The starting design was a helical minibinder of 93 residues, set against a bacterial TfoX/Sxy family protein.

Target sequence: MKKRSRPRRATGDRASPRQRQTGAPRADTLTPRLRSLLSGRHGIEERRMFGGTAFLLNGHMICGVQGDALVLRLGSEGAAAALEQPRTRPMDFTGKPLASMIYVDVAGYRQQADLRGWVEQAVRFARTLPPK

Starting binder sequence: MSEEEIEKVLDKLEKLVDENSDKFSDEFIKRLLYLVLTNGRGVSKEEAKKVAESKNRKEAIKIFKKIGKKHPEMFPELLFLEDILEEEAKQNQ

Computed backbone of the complex, before any changes:
Amino acid sequence: MKKRSRPRRATGDRASPRQRQTGAPRADTLTPRLRSLLSGRHGIEERRMFGGTAFLLNGHMICGVQGDALVLRLGSEGAAAALEQPRTRPMDFTGKPLASMIYVDVAGYRQQADLRGWVEQAVRFARTLPPK
Amino acid sequence: MSEEEIEKVLDKLEKLVDENSDKFSDEFIKRLLYLVLTNGRGVSKEEAKKVAESKNRKEAIKIFKKIGKKHPEMFPELLFLEDILEEEAKQNQ
């Protein structure tokens, strides 16, 4: 009986190198989910912004991905209401919370219905703005 | 984006900062501009630090404009910044 004492060895033991190239510790599943909700809508653009992905409606950022957090622009009333809910947090990197922007953690958007609700709220706010 | 369109947005940003001086602290403006630069593509950390090290918001926005003219790829971030400044000015009334 051949003892496989070659630890992990081996050239073929590793999952294929191709899997490793695509197998980052956690694949970004939020961006494709946002695309499925938004792509094809009139006025929607997807862009790289702030080191992540953002979606714009008629020139206004509406939502995006930063790390694993969902970024939302809800306007001052929408953001204030959203911050009363669990799994949301203010965007306060400037030394104070921005009035119209929030983050939602993974648990707050894990269910597709929750993500859809957030995204539609952001879309509704952006539609109140004049196009850029 | 044409150089004229970028300069127009940069001039509007400076106007927003100037016209709302009672609604923004220098630290708020400097942090916001710095974040935009450090999260934008193509801007070096050395360039962005000049904004963070500025004396006040007026100097910060002047430096930011010079950087923005050299980095047209930041135009979407400039539009976002315009929106944020307009909304924040309303909240501090």
């Amino acid at each position: 009986m051949k003892k496989r004492s070659r630890p992990r060895r081996a050239t073929g033991d590793r999952a294929s190198p191709r899997q490793r190239q695509t197998g980052a510790p956690r694949a970004d599943t939020l961006t494709p989910r946002l695309r499925s909700l938004l792509s094809g809508r009139h006025g929607i653009e997807e862009r790289r912004m702030f080191g992540g992905t953002a979606f714009l409606l008629n020139g206004h950022m509406i939502c995006g991905v930063q790390g694993d957090a969902l970024v939302l622009r809800l306007g001052s009333e929408g953001a204030a209401a959203a911050l009363e809910q669990p799994r949301t947090r203010p965007m306060d990197f400037t030394g104070k919370p921005l009035a119209s922007m929030i983050y939602v953690d993974v648990a707050g958007y894990r269910q597709q219905a929750d993500l859809r609700g957030w995204v539609e709220q952001a879309v509704r706010f952006a539609r109140t703005l004049p196009p850029k | 984006m044409s150089e004229e369109e970028i300069e127009k947005v940069l001039d509007k940003l400076e106007k927003l900062v100037d016209e709302n001086s009672d609604k923004f602290s220098d630290e708020f403006i400097k942090r916001l501009l710095y974040l935009v630069l450090t999260n934008g593509r193509g801007v070096s950390k050395e360039e962005a630090k000049k904004v963070a090290e500025s004396k006040n918001r007026k100097e910060a926005i002047k430096i930011f404009k010079k950087i923005g003219k050299k980095h047209p790829e930041m135009f979407p971030e400039l539009l976002f910044l315009e929106d944020i400044l307009e909304e924040e000015a309303k909240q501090n009334q």

The binder met the target mainly through its second and fifth helices. On helix 2, F28, R31, L32 and L35 lay against the target loop running from F93 to L98, while V36 and N39 reached the target's F50. Helix 5 set F80 among the target's M49, F50, M61 and M101, and paired E82, D83, E87 and E88 with the target's basic residues R73, K96 and K132. All structures and effects on binding described here were computed, not measured.

## Trial 1: P76L/N92W

The binder's P76 rested on the target's R47 and M49, and its N92 hydrogen-bonded to target K96. With P76L/N92W, the modelled interface deteriorated. L76 added a contact with target L56, but W92 only grazed K96, and the binder's F28 left target K96 and L98. Those losses may have outweighed the extra packing.

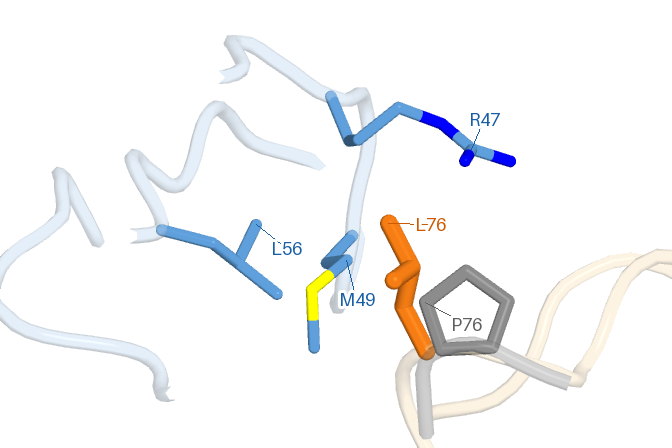
P76L beside the target's R47, M49 and L56, with the old side chain gray, the new one orange and target residues blue. Here and below, any dashes link polar atoms that lie close in one sampled model; the text goes by what most predictions agree on, which may be fewer bonds.

## Trial 2: E87I

E87I replaced a binder glutamate that formed a salt bridge with target R73 and a hydrogen bond with target S100. The edit was expected to reduce affinity. Isoleucine still leaned on R73 but could make neither polar interaction, which suggests that this site rewards a carboxylate over plain packing.

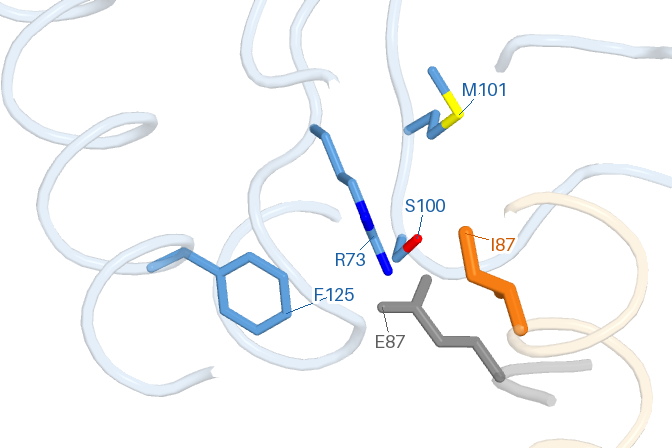
E87I with the target's R73, S100, M101 and F125.

## Trial 3: E47K/E82P/D83L

The binder's E47, on helix 3, had no persistent target contact. Its E82 paired with target K132, and its D83 engaged target H60, R73 and K132. E47K/E82P/D83L was expected to reduce affinity sharply, and the binder could no longer be placed reliably. Proline probably disrupted helix 5 while leucine removed a well-connected charge, though the effects cannot be separated.

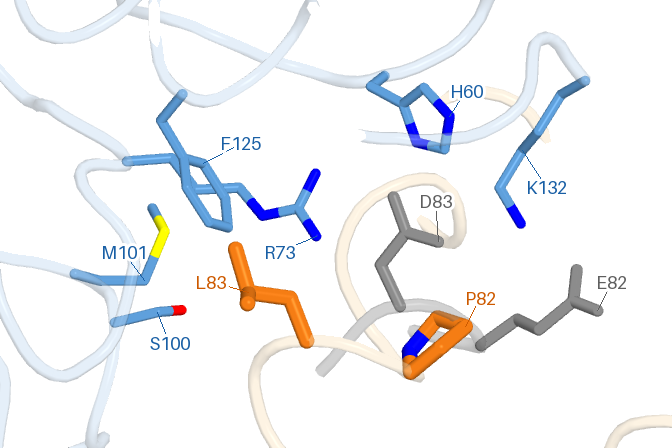
D83L and E82P overlaid on the baseline pose, near the target's H60, R73 and K132.

## Trial 4: L79A/F80R/N92A

These edits changed the binder's L79, which lay against target K132, its F80, nestled among the target's methionines and F50, and its N92, bonded to target K96. The modelled interface deteriorated severely, leaving no dependable binding arrangement. Putting a charged arginine into a hydrophobic patch is the likeliest cause, although both alanines also removed contact surface.

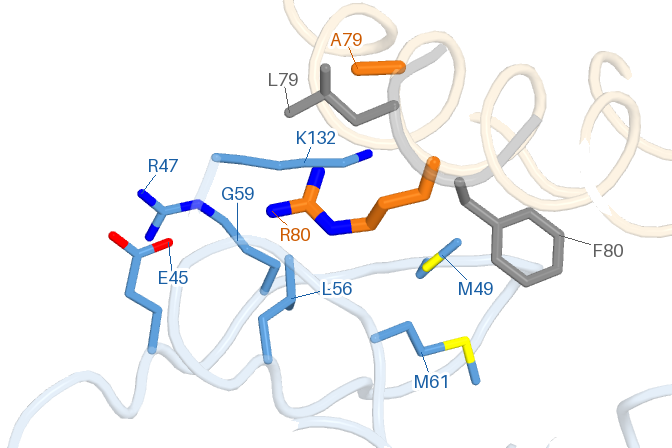
F80R and L79A with the target's R47, M49, L56, M61 and K132.

## Trial 5: E77M/L79E/F80I

The binder's E77 lay across target M49 and F50, and was changed along with L79, beside target K132, and F80, in the methionine patch. The combination was expected to reduce affinity. M77 kept the old contacts and E79 found a salt bridge with target R47, but I80 no longer reached target F50 or M101. The shorter, branched side chain probably filled the patch less well. The binder's D83 also lost its hydrogen bond to target H60.

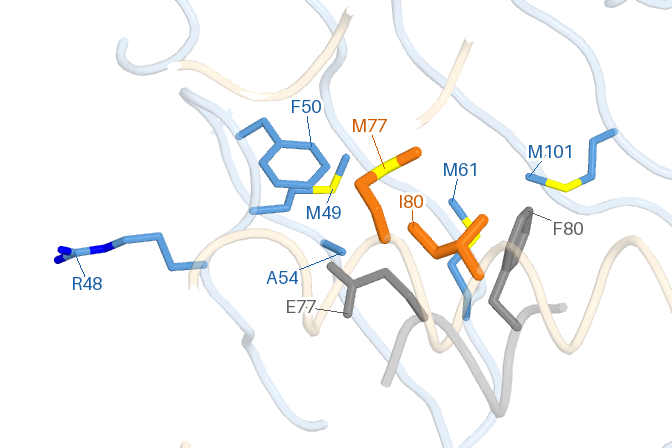
F80I and E77M with the target's M49, F50, M61 and M101.

## Trial 6: L79F

L79F put an aromatic ring where the binder's leucine met target K132. The modelled interface deteriorated. F79 hardly reached K132, and the binder's F28 lost touch with target T94 and K96. The ring may have fitted poorly enough to shift the binder slightly.

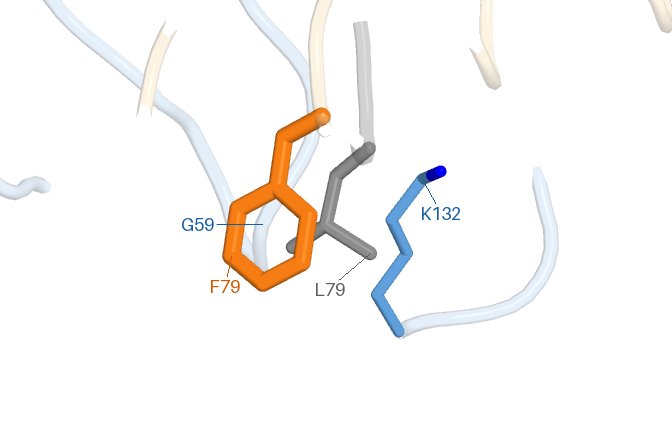
L79F beside the target's G59 and K132.

## Trial 7: D83N/E87K

Both of these binder acids paired with target R73, with D83 also reaching target H60 and K132, and E87 target S100. After D83N/E87K, a large reduction in affinity was expected, and no reliable complex emerged. Neutralizing one acid and reversing the other presumably turned attraction to R73 into repulsion.

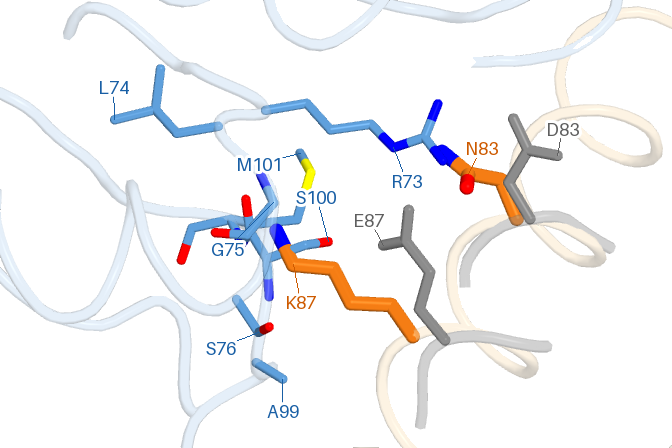
D83N and E87K superimposed on the baseline pose, near the target's R73, A99, S100 and M101.

## Trial 8: F80I/E82W

This pair replaced the binder's ring in the methionine patch and a glutamate paired with target K132. The modelled interface deteriorated. I80 touched target M49 and L56 but gave up F50, M61 and M101, while W82 found no lasting partner. As in trial 5, isoleucine looked an incomplete substitute for phenylalanine, though again it was not tested alone.

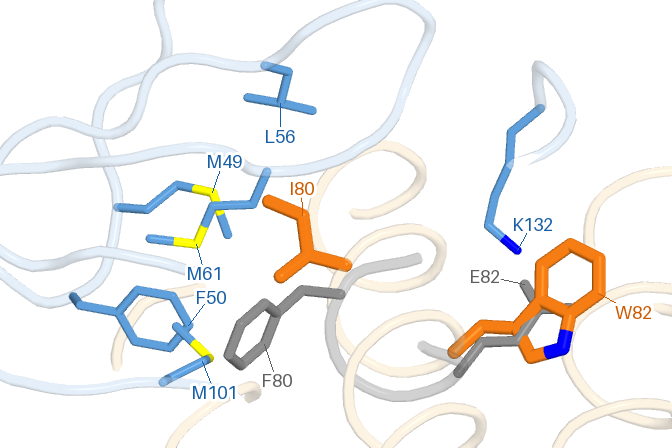
F80I and E82W with the target's M49, F50, L56, M61 and K132.

## Trial 9: E77Y

E77Y changed the binder glutamate lying over target M49 and F50. Predicted affinity was essentially unchanged, and the edit was not kept. Tyrosine preserved both contacts and added a hydrogen bond to the F50 backbone. The position evidently had room for a ring and did not need a charge.

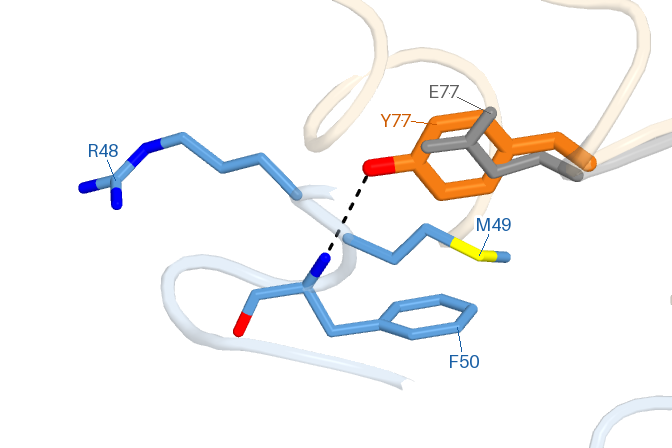
E77Y against the target's R48, M49 and F50.

## Trial 10: E77D/E82L

Here the binder's E77, on target M49 and F50, was shortened, and its E82, paired with target K132, became hydrophobic. The edits were expected to reduce affinity. D77 retained M49 but lost F50, L82 made no stable contact, and the salt bridge from binder E88 to target K96 disappeared. Any of these losses could have contributed.

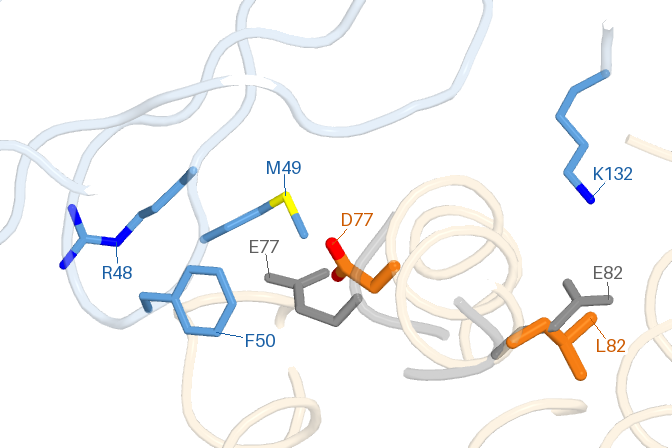
E77D and E82L with the target's R48, M49, F50 and K132.

## Trial 11: E82D/E88D

The binder's E82 paired with target K132, while its E88 paired with target K96, lay on L98 and bonded to the backbone of A99. With both shortened to aspartate, the modelled interface deteriorated drastically and the binder's placement became uncertain. Charge was conserved, so reduced reach or aspartate's weaker preference for helices may have been responsible.

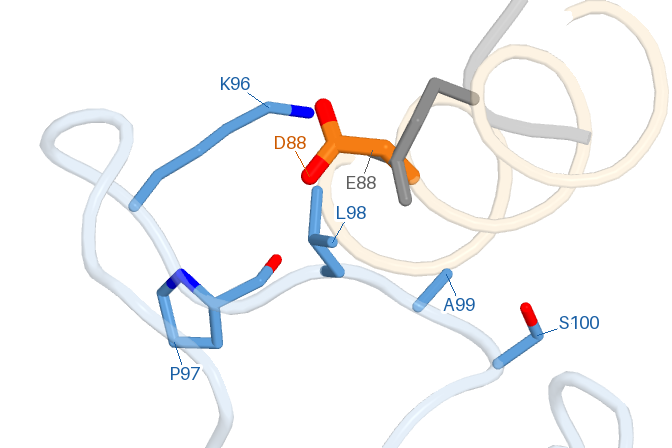
E88D laid onto the baseline pose, beside the target's K96, L98, A99 and S100.

## Trial 12: R31K/R41Q/E87D

The binder's R31 rested on target T94, its loop residue R41 sat near the like-charged target R48, and its E87 engaged target R73 and S100. R31K/R41Q/E87D was expected to enhance affinity and became the baseline.

K31 stayed on T94, and Q41 made no regular contact, removing the close approach of positive charges. D87 kept both polar interactions and also packed against S100, while the binder's D83 gained a hydrogen bond to the backbone of target M61. Less repulsion and a snugger acidic cluster are both plausible explanations, but no edit was isolated.

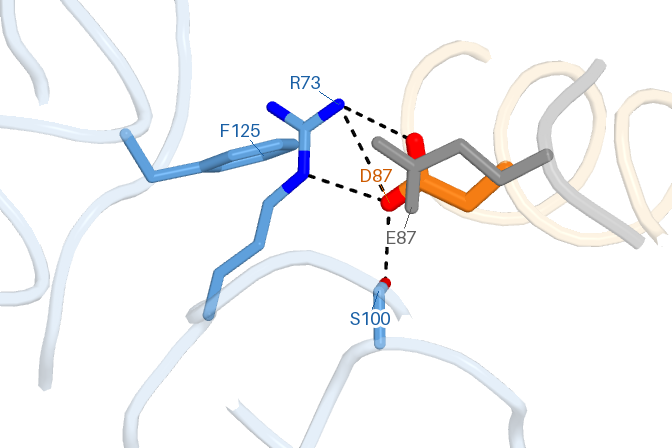
E87D with the target's R73, S100 and F125.

## Trial 13: Q91S

Q91S shortened a residue near the binder's C-terminus that rested on target A99. The modelled interface held about level, so the baseline stayed. Serine only brushed A99, and the binder's E77 gained a hydrogen bond to the backbone of target F50. The glutamine's packing seems to have contributed little here.

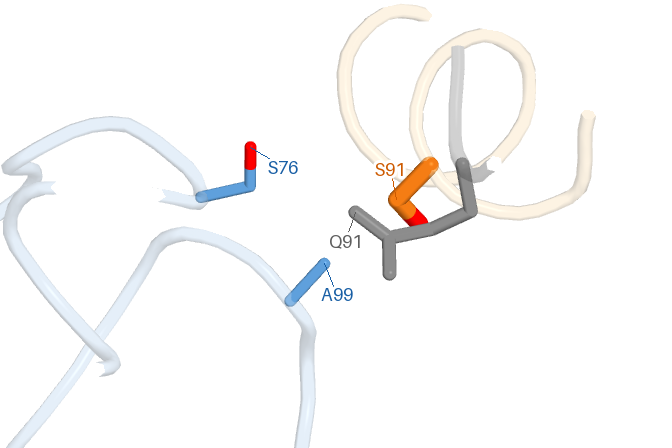
Q91S near the target's S76 and A99.

## Trial 14: F28Y/E77D

In this baseline, the binder's F28 touched target T94 and L98, and its E77 touched target M49. F28Y/E77D was expected to reduce affinity. Y28 traded L98 for target K96, D77 traded M49 for a hydrogen bond to the target's F50 backbone, and binder D83 lost its bond to target H60. Aspartate at 77 had again accompanied a decline, perhaps because it offers so little surface for packing.

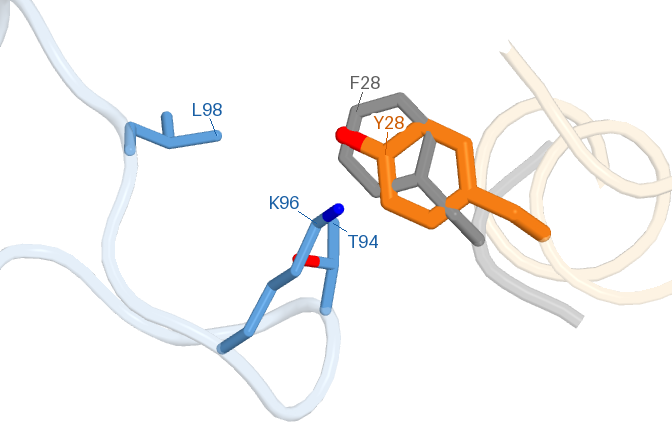
F28Y with the target's T94, K96 and L98.

## Trial 15: E77Y/E88L

The binder's E77 lay on target M49. Its E88 touched target L98 and A99 and bonded to the A99 backbone, but in this baseline had no salt bridge to target K96. With E77Y/E88L the modelled interface improved, and both edits were carried forward.

Y77 kept M49 and hydrogen-bonded to the backbone of target R48, while L88 settled against K96 and L98. The binder's F24 reached K96 and its F80 reached target F93, although F80 and I84 both left target M101. Leucine probably suited the nonpolar surface of L98 and the lysine's aliphatic stem. E77Y alone had been neutral, which points toward E88L, but that test used an earlier baseline.

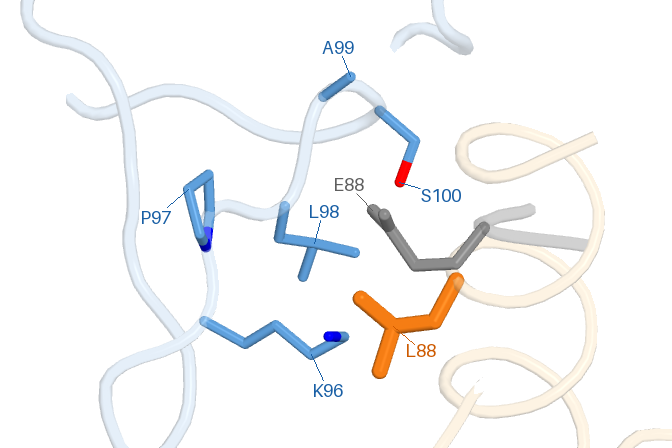
E88L beside the target's K96, P97, L98 and A99.

## Trial 16: Y77N/L79Q/Q91E

The binder's Y77 engaged target R48 and M49, its L79 lay on target G59 and K132, and its Q91 bonded to the backbone of target P97 and A99. Replacing all three made the modelled interface deteriorate. N77 scarcely reached its neighbours, and Q79 kept only a backbone hydrogen bond to K132. E91 stayed well engaged with target L98, A99 and S100, so lost packing at 77 and 79 is the likelier explanation.

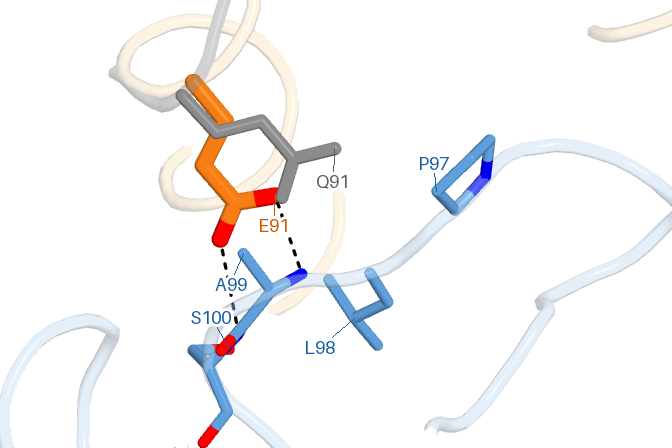
Q91E with the target's P97, L98, A99 and S100.

## Trial 17: F75E

F75E changed a binder residue on helix 5 that had no consistent contact with the target. It was expected to enhance affinity and joined the baseline. E75 formed a salt bridge with target R47, which apparently outweighed its proximity to the like-charged target E45.

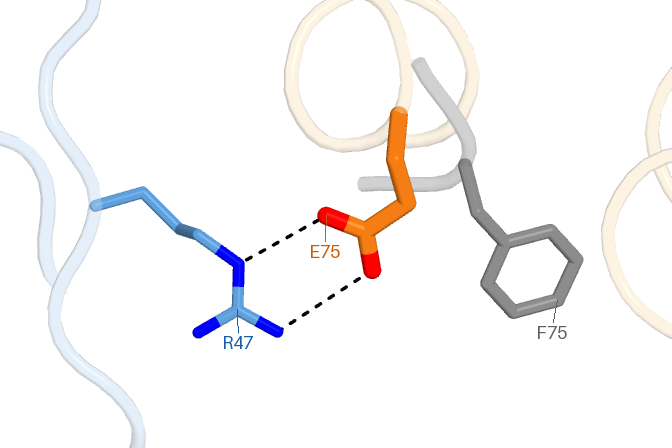
F75E beside the target's R47.

## Trial 18: L35T/E82Q

The binder's L35 lay on target F93 and T94, and its E82 both packed against and paired with target K132. L35T/E82Q left predicted affinity much the same and was not adopted. T35 only skimmed T94, while Q82 kept the packing without the salt bridge. Neither lost interaction seems to have been essential in this baseline.

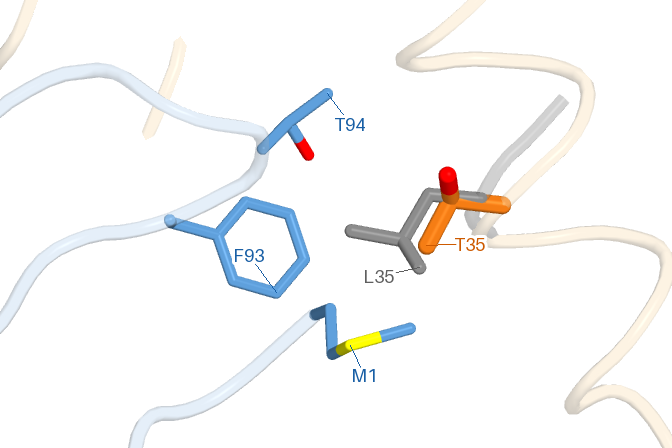
L35T with the target's M1, F93 and T94.

## The final design

The best design was the baseline from trial 17, carrying R31K/R41Q/F75E/E77Y/E87D/E88L. Its interface was modelled with confidence, and its expected affinity was far greater than that of the starting design.

Final binder sequence: MSEEEIEKVLDKLEKLVDENSDKFSDEFIKKLLYLVLTNGQGVSKEEAKKVAESKNRKEAIKIFKKIGKKHPEMEPYLLFLEDILEDLAKQNQ

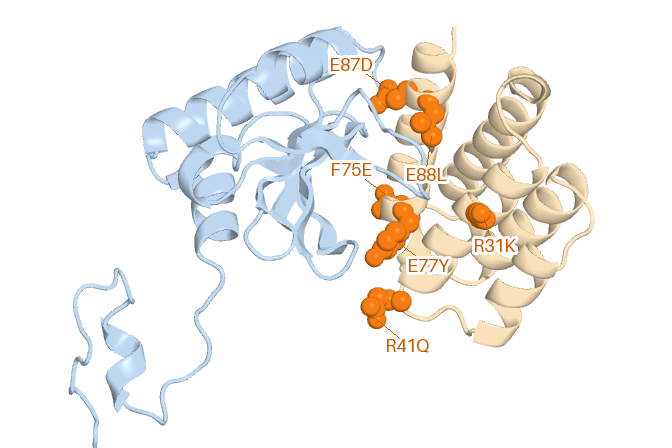
The final complex, with the target pale blue, the binder pale orange and side chains that differ from the start shown as orange spheres.

## What this target wants

The predictions favor a binder whose helix 5 combines a hydrophobic centre with well-placed acids. At binder position 80 they favor phenylalanine, spanning the target's M49, F50, M61 and F93. They favor aspartate at 83, engaging target H60, R73 and K132, a carboxylate at 87 for target R73 and S100, and glutamate at 75 for target R47.

Around this core, the preferred binder had leucine at 79, leucine at 88 against target K96 and L98, and a long or aromatic side chain at 77 over target M49. Helix 2 added nonpolar contacts from F28, L32 and L35 to the target's F93–K96 loop. Binder positions 35, 82 and 91 tolerated some polar substitutions.

The predictions argue against a hydrophobic residue at binder position 87 and phenylalanine at 79. With less certainty, because these were only tested in combination, they also disfavor arginine or isoleucine at 80, losing the acid at 83, proline at 82, short polar residues at 77, aspartate at both 82 and 88, and positive charges facing the target's R48 or R73.